A tryptophan on a strand near the end of the target chain lies in the middle of this binding site, among helices and loops that offer both nonpolar and charged side chains. The target is a transposase, possibly just one domain of it, and the binder is a helical miniprotein of 88 residues.

Target: MRTRTLRFGLYADQQGLAWVREVVVAAVGSRSARIVGESVVRTFSGSELTTADVYDLLAEQWAVEHPGRSSGAREPVELRVHLVCSLRTWRAIRKTVIKALCPEGTAPHVCRVPWMAA

Starting design: NLFHKFFLKYVVTMTADLFEAWAKKKGGIDIKKITEAELKTLLKELVKDFFEGDGDYSDQDIETMKVLAEYVDELVEPIFEILKVMAQ

Computed backbone of the complex, before any changes:
Amino acid sequence: MRTRTLRFGLYADQQGLAWVREVVVAAVGSRSARIVGESVVRTFSGSELTTADVYDLLAEQWAVEHPGRSSGAREPVELRVHLVCSLRTWRAIRKTVIKALCPEGTAPHVCRVPWMAA
Amino acid sequence: NLFHKFFLKYVVTMTADLFEAWAKKKGGIDIKKITEAELKTLLKELVKDFFEGDGDYSDQDIETMKVLAEYVDELVEPIFEILKVMAQ
């Protein structure tokens, strides 16, 4: 088993980040995996791009979904969660998180926290 | 257009995963180097292979591919963006 990283682009304030962290912890909790690290980044090592550049679509999504409303303290960030697990377990956890972020599945919906799974 | 781009986020994400697995199995596709126009062509091939094949797919994957088949032209751009992020 190797260290593997979950990467989620999020348009989030502190409450949104806390919720997504809880979703991740729950998705890991019943599986053969161990969380060994977590970070929220706004830049990429060795790149001039910021998360605002890479995930600009998420702020646009929020604005379309909430016309005329302030986004408050929300900003595009990347949540990174480092797991020790198999690739199969990494994929299962990732799918579980996506289903929790997007419970409507294939139907159109408004996202509580606009997201992108990397 | 913008509506489908944002409101079908699940389909976009699941398609990117299915495409990556399909492209690896097919071979000869470097996801880091494909253009958006090439992706459009390849997504249509994915849809064709998916429904003409005898693979063992979940109901969720089947529903994803049905939605992709209907909206492929509108979803190429957001799928391309996710694939580039995944390659980072």

At the start, the binder's first helix lies against that tryptophan, W115, its opening loop covers target residues such as L57 and P108, and its third helix meets the target's M116 and A118. Every structure and outcome here reflects a computer model's reading of the interface, and none comes from an experiment. Each round modifies the best design so far and is judged against it.

## Round 1: K9Y

Binder K9, in the first helix, rests on the target's W115 and hydrogen-bonds to its backbone and to Q61. With tyrosine here, predicted affinity falls sharply, and the change is dropped. The variant cannot be placed reliably on the target, perhaps because a bulky, rigid ring does not fit where the flexible lysine does.

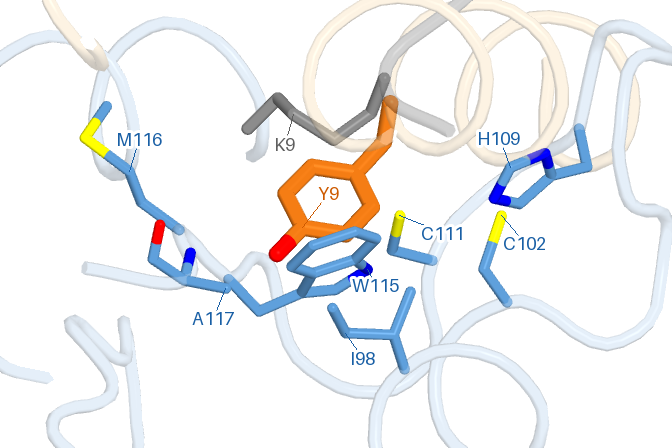
K9Y laid onto the earlier pose near target C111 and W115, with the old side chain gray, the new one orange and target residues blue. Throughout, dashed lines are the polar contacts of just the one model drawn; only those that persist from model to model count as bonds in the text.

## Round 2: F6H+E81D

In the binder's opening loop, F6 lies against target L57, E60 and Q61, while E81 in the third helix grazes L57. The pair is computed to be unfavorable and is set aside. No dependable pose emerges. Weaker nonpolar packing by histidine is plausible, but its effect cannot be separated from that of the aspartate.

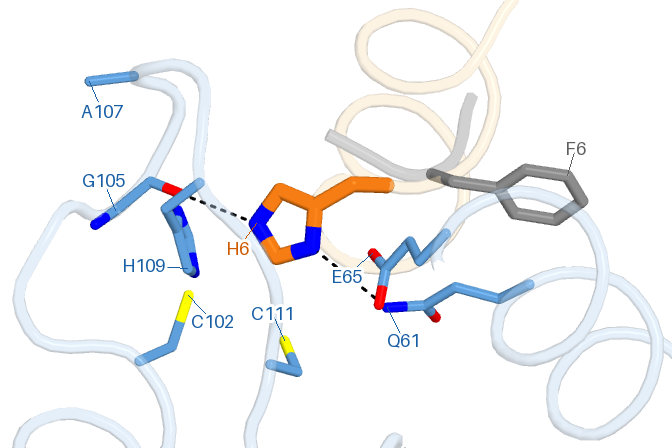
F6H near target Q61, E65 and H109.

## Round 3: V67S

V67, in the binder's third helix, only brushes target T106. The serine variant is a poorer predicted binder, so valine stays. The new pose is uncertain, and so slight an original contact does not explain the loss.

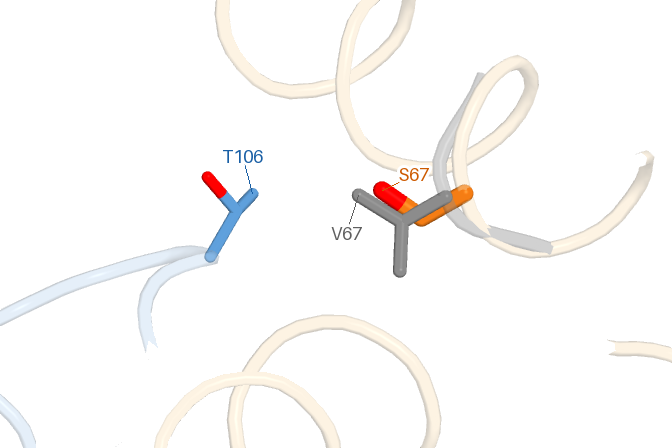
V67S laid onto the earlier pose beside target T106.

## Round 4: K9Q+V85A

Binder K9 hydrogen-bonds to target Q61 and the W115 backbone, and V85, late in the third helix, sits against target Y55, M116 and A118. Predicted affinity falls, leaving the starting design in place. There is no trustworthy pose to inspect. Either the lost charge or alanine's smaller packing surface could be responsible.

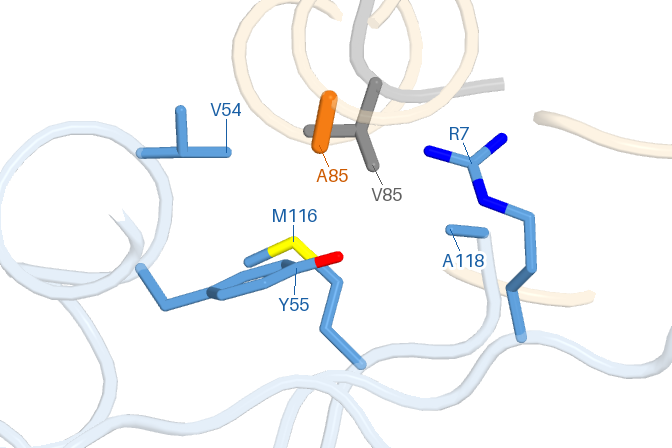
V85A near target Y55, M116 and A118.

## Round 5: L8V+E81K

L8, at the start of the binder's first helix, contacts target P108, and binder E81 lightly touches target L57. Predicted affinity rises, and this variant becomes the best design so far.

K81 forms a salt bridge with target D56, hydrogen-bonds to the D53 backbone and leans on V54, while V8 just reaches target Q61. The pose shifts too: binder F3 leaves target P108 for L57, E60 and Q61, and binder F6 loses L57 and E60. A positive charge probably suits this acidic patch, although the round does not isolate it.

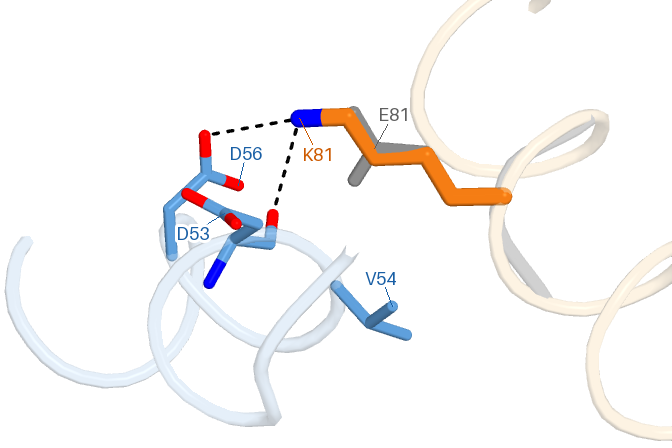
E81K near target D53, V54 and D56, with the old binder laid onto the new pose.

## Round 6: K81R

Binder K81 now engages target D53, V54 and D56. Arginine is predicted to be severely damaging, and lysine is kept. The complex has no reliable arrangement. Since both residues are positive, charge alone seems insufficient, and arginine's broad, flat end may not fit where lysine's compact amino group does.

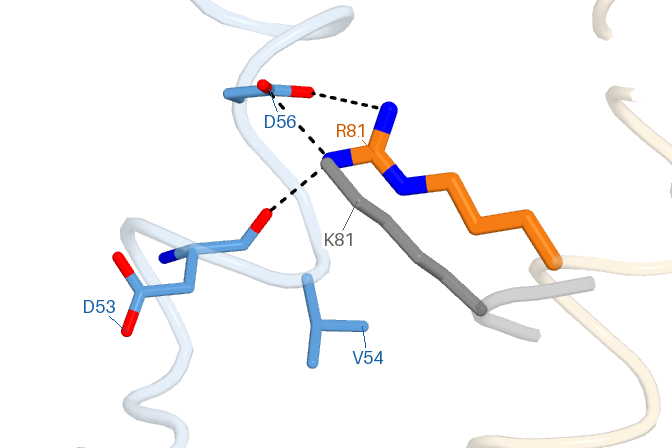
K81R beside target D53, V54 and D56.

## Round 7: H4P

H4, in the binder's opening loop, rests on target V64. Proline is predicted to be tolerated, but brings no gain and is not adopted. It makes no lasting target contact, and binder F3 lets go of target L57, E60 and Q61. Binder K5, however, gains a salt bridge to E60, and binder F6 meets target P108. The loop apparently trades one set of contacts for a comparable one.

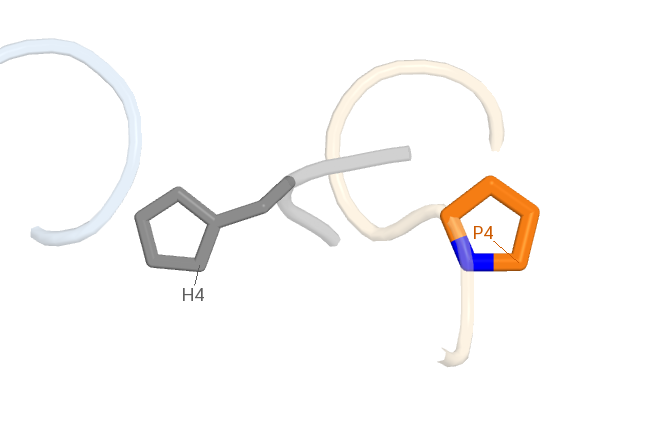
H4P with the old binder laid onto the new pose and no target residue near enough to draw.

## Round 8: F7N

Binder F7, just before the first helix, lies against T106 and H109 in a target loop. The asparagine variant is a far better predicted binder and becomes the best design so far.

N7 still touches target T106, pairs with it through a backbone-to-backbone hydrogen bond, and also bonds to the G105 backbone. Binder T13 loses its hydrogen bond to the backbone of target A117. The exposed peptide groups of the target loop likely suit a small polar partner better than an aromatic ring.

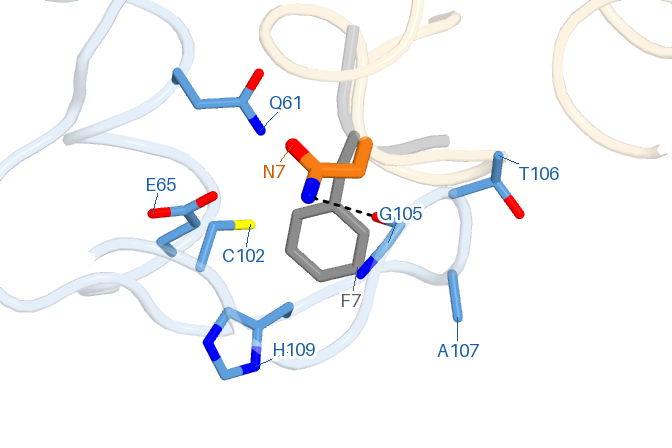
F7N near target G105, T106 and H109.

## Round 9: N1L+K81L

The binder's first residue, N1, skims target E60, while K81 holds target D53, V54 and D56. Two leucines are computed to be unfavorable, and neither is kept. L1 finds no stable partner, and L81 retains only the V54 contact. Binder T13 and I82 gain contacts with target A117, but these probably cannot replace lysine's salt bridge and hydrogen bond.

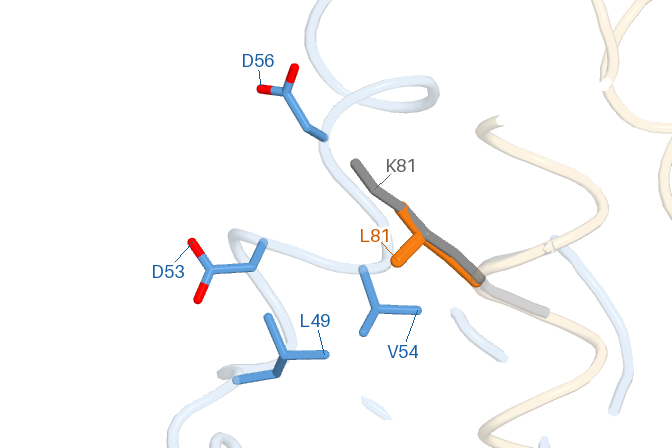
K81L near target L49, D53, V54 and D56.

## Round 10: T13A+I82W

T13 in the binder's first helix touches target W115 and A117, and I82 in the third helix sits against target Y55, M116 and A118. Predicted affinity falls steeply, and both changes are discarded.

A13 keeps only W115, W82 adds A117, and binder V85 moves from target F44 to Y55. Tryptophan may crowd the site, or alanine may leave a gap. Reaching more residues does not guarantee a better fit.

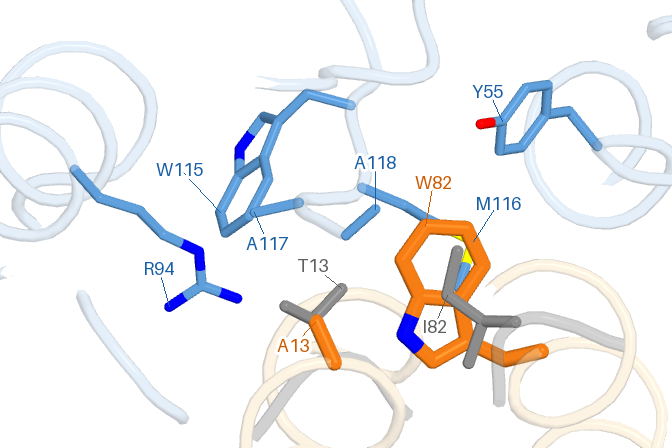
T13A+I82W near target Y55, W115, M116, A117 and A118.

## Round 11: F3H+K5H

In the binder's opening loop, F3 covers target L57, E60, Q61 and V64, while K5 scarcely meets target P108. Predicted affinity holds about level, so the best design so far stands. Each histidine keeps its predecessor's contacts, and binder K9 and Q88 gain hydrogen bonds to target Q61 and R7, respectively. A more polar ring seems able to cover the same helical surface.

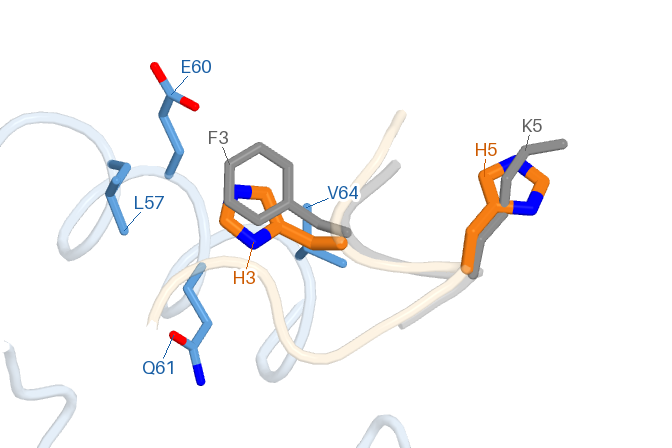
F3H+K5H with target L57, E60, Q61 and V64.

## Round 12: K9S+L18M

Binder K9 now lies among target L58, Q61, C111, P114 and W115, with a salt bridge to E65 and a hydrogen bond from its own backbone to Q61. L18, further along the same binder helix, has no persistent target contact. The pair is predicted to be tolerated, without a gain, and is not carried forward.

S9 touches target W115 and hydrogen-bonds to its backbone and to Q61, while M18 stays out of the interface. Binder N1, Y10 and T13 gain contacts with target V64, I98 and A117, respectively. Together these interactions may offset the lost salt bridge and packing.

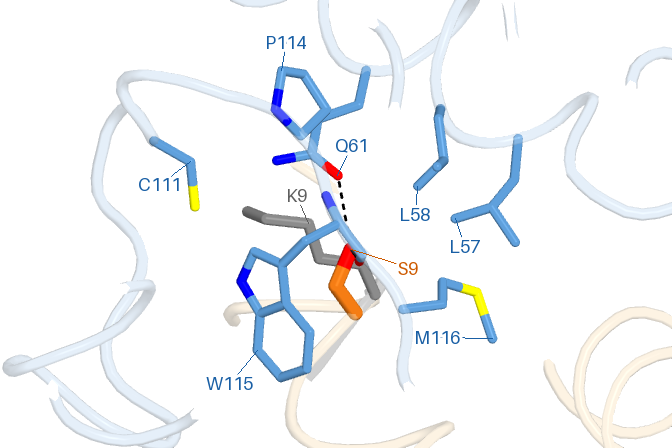
K9S near target L58, Q61 and W115.

## Round 13: K81I

Binder K81 hydrogen-bonds to the target's D53 backbone, touches V54 and pairs with D56. Isoleucine is computed to be strongly unfavorable, so lysine remains. I81 keeps only V54, and binder K9, I82 and V85 lose target L58, Y55 and F44, respectively. This single change suggests that lysine's polar contacts matter and may help seat the rest of the binder.

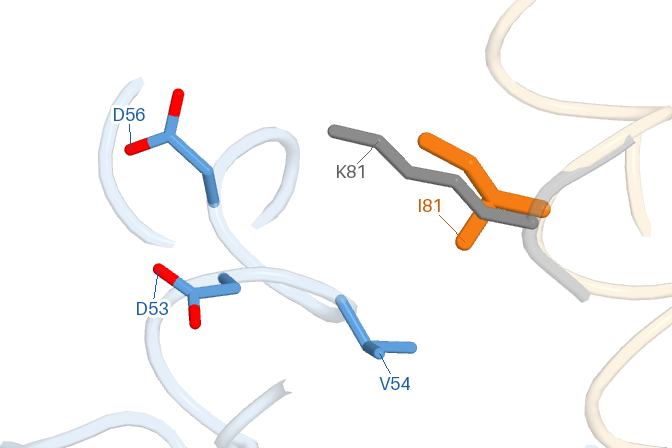
K81I beside target D53, V54 and D56.

## Round 14: K5Y+N7L

Binder K5 grazes target P108, and N7 hydrogen-bonds to the target backbone at G105 and T106. The variant is a much poorer predicted binder and is dropped.

L7 has no steady partner, and the pose shifts. Y5 occupies target L57, E60, Q61 and V64, largely displacing binder F3, and binder F6 reaches target H109. Given round 8, losing asparagine is the likelier cause, though tyrosine may contribute.

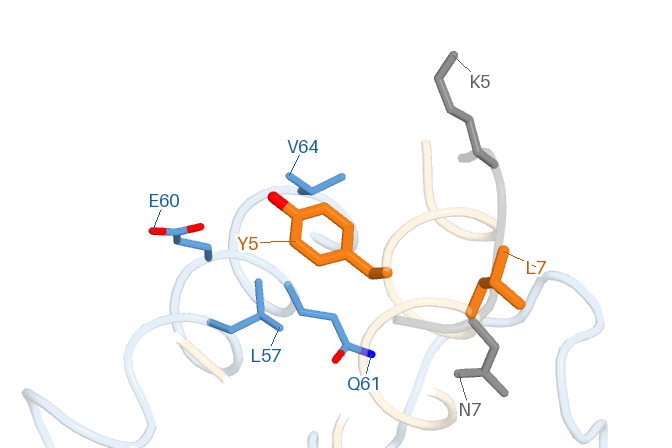
K5Y+N7L with target L57, E60, Q61 and V64, the old binder laid onto the new pose.

## Round 15: F3I+V8T

Binder F3 spans target L57, E60, Q61 and V64, while V8 makes glancing contact with Q61. Predicted affinity falls, and neither change is retained.

I3 reaches only Q61 and V64, and T8 meets L57. Binder T13 and I82 gain contacts with target A117, and binder Q88 bonds to target R7. A branched side chain may cover the target helix less well than a ring, but threonine could share the blame.

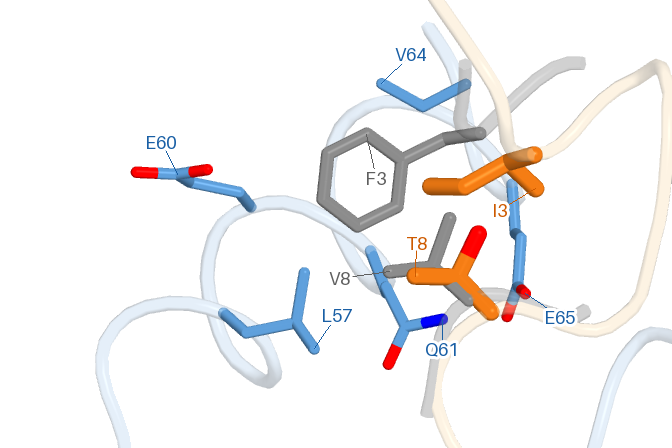
F3I+V8T near target L57, E60, Q61 and V64.

## Round 16: E63K+M86D

In the binder's third helix, E63 brushes target T106 and M86 rests on A118, the last residue of the target chain. The pair is predicted to be highly damaging and is set aside.

K63 settles against T106, D86 keeps A118 and adds a salt bridge to target R7, and binder T13 bonds to the target's A117 backbone. These gains do not explain the outcome. Aspartate's low helix propensity or the cost of shielding its charge from water might.

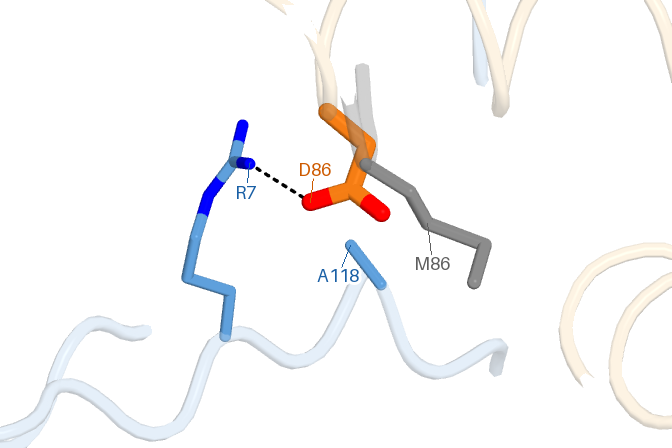
M86D beside target R7 and A118.

## Round 17: K9S+I82L

Binder K9 lies among target L58, Q61, C111, P114 and W115 and pairs with E65, while binder I82 contacts target Y55, M116 and A118. The combination is predicted to be advantageous and becomes the best design so far.

S9 hydrogen-bonds to target Q61 and the W115 backbone, and L82 keeps M116 and A118. Binder T13 regains its bond to the target's A117 backbone, while binder N7 loses its bond to target G105. K9S+L18M is about neutral in round 12, which hints that L82 helps, alone or together with serine, but neither change is tested by itself.

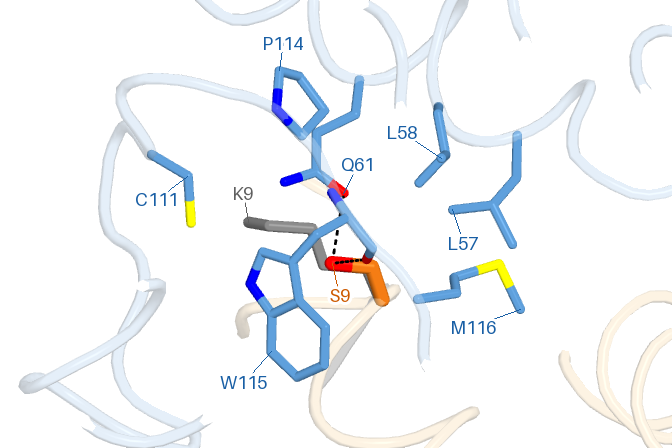
K9S near target Q61, P114, W115 and M116.

## What the target wants

The best design overall carries F7N+L8V+K9S+E81K+I82L. It is a far better predicted binder than the start, and its interface is modelled with confidence.

Final design: NLFHKFNVSYVVTMTADLFEAWAKKKGGIDIKKITEAELKTLLKELVKDFFEGDGDYSDQDIETMKVLAEYVDELVEPIFKLLKVMAQ

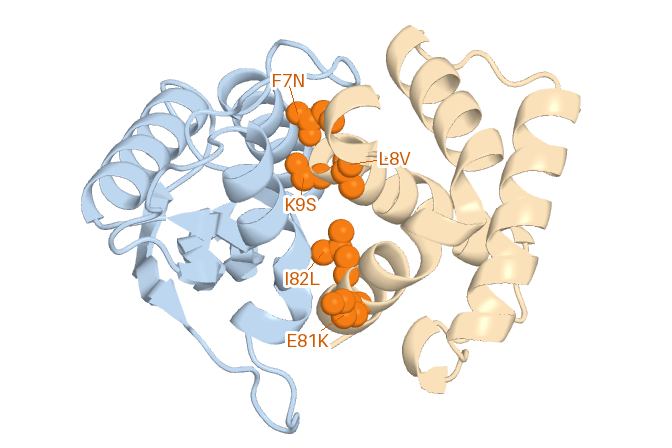
The final complex, with the target pale blue, the binder pale orange and side chains that differ from the start as orange spheres.

The predictions most clearly favor two polar anchors on the binder: asparagine at 7, against the target loop around T106, and lysine at 81, against target D53, V54 and D56. With less certainty, they favor a ring at 3 across the target helix from L57 to V64, and serine at 9, bonding to target Q61 and the W115 backbone, combined with leucine at 82 on target M116 and A118.

Around these, binder Y10 and T13 rest on target W115, M14 meets target I98, D17 pairs with target R94, and V85 and M86 add nonpolar packing. None of these is varied alone, so their individual worth is unknown. Positions 4 and 18 appear more permissive.

The predictions argue against tyrosine at 9, large nonpolar residues at 7, and replacing lysine at 81, even with arginine. Paired changes also counsel caution about shrinking 13 or 85, placing tryptophan at 82, or making 86 acidic. Overall, they favor polar groups matched to the target's exposed backbone and acidic patch, supported by nonpolar side chains of moderate size along the end of its chain.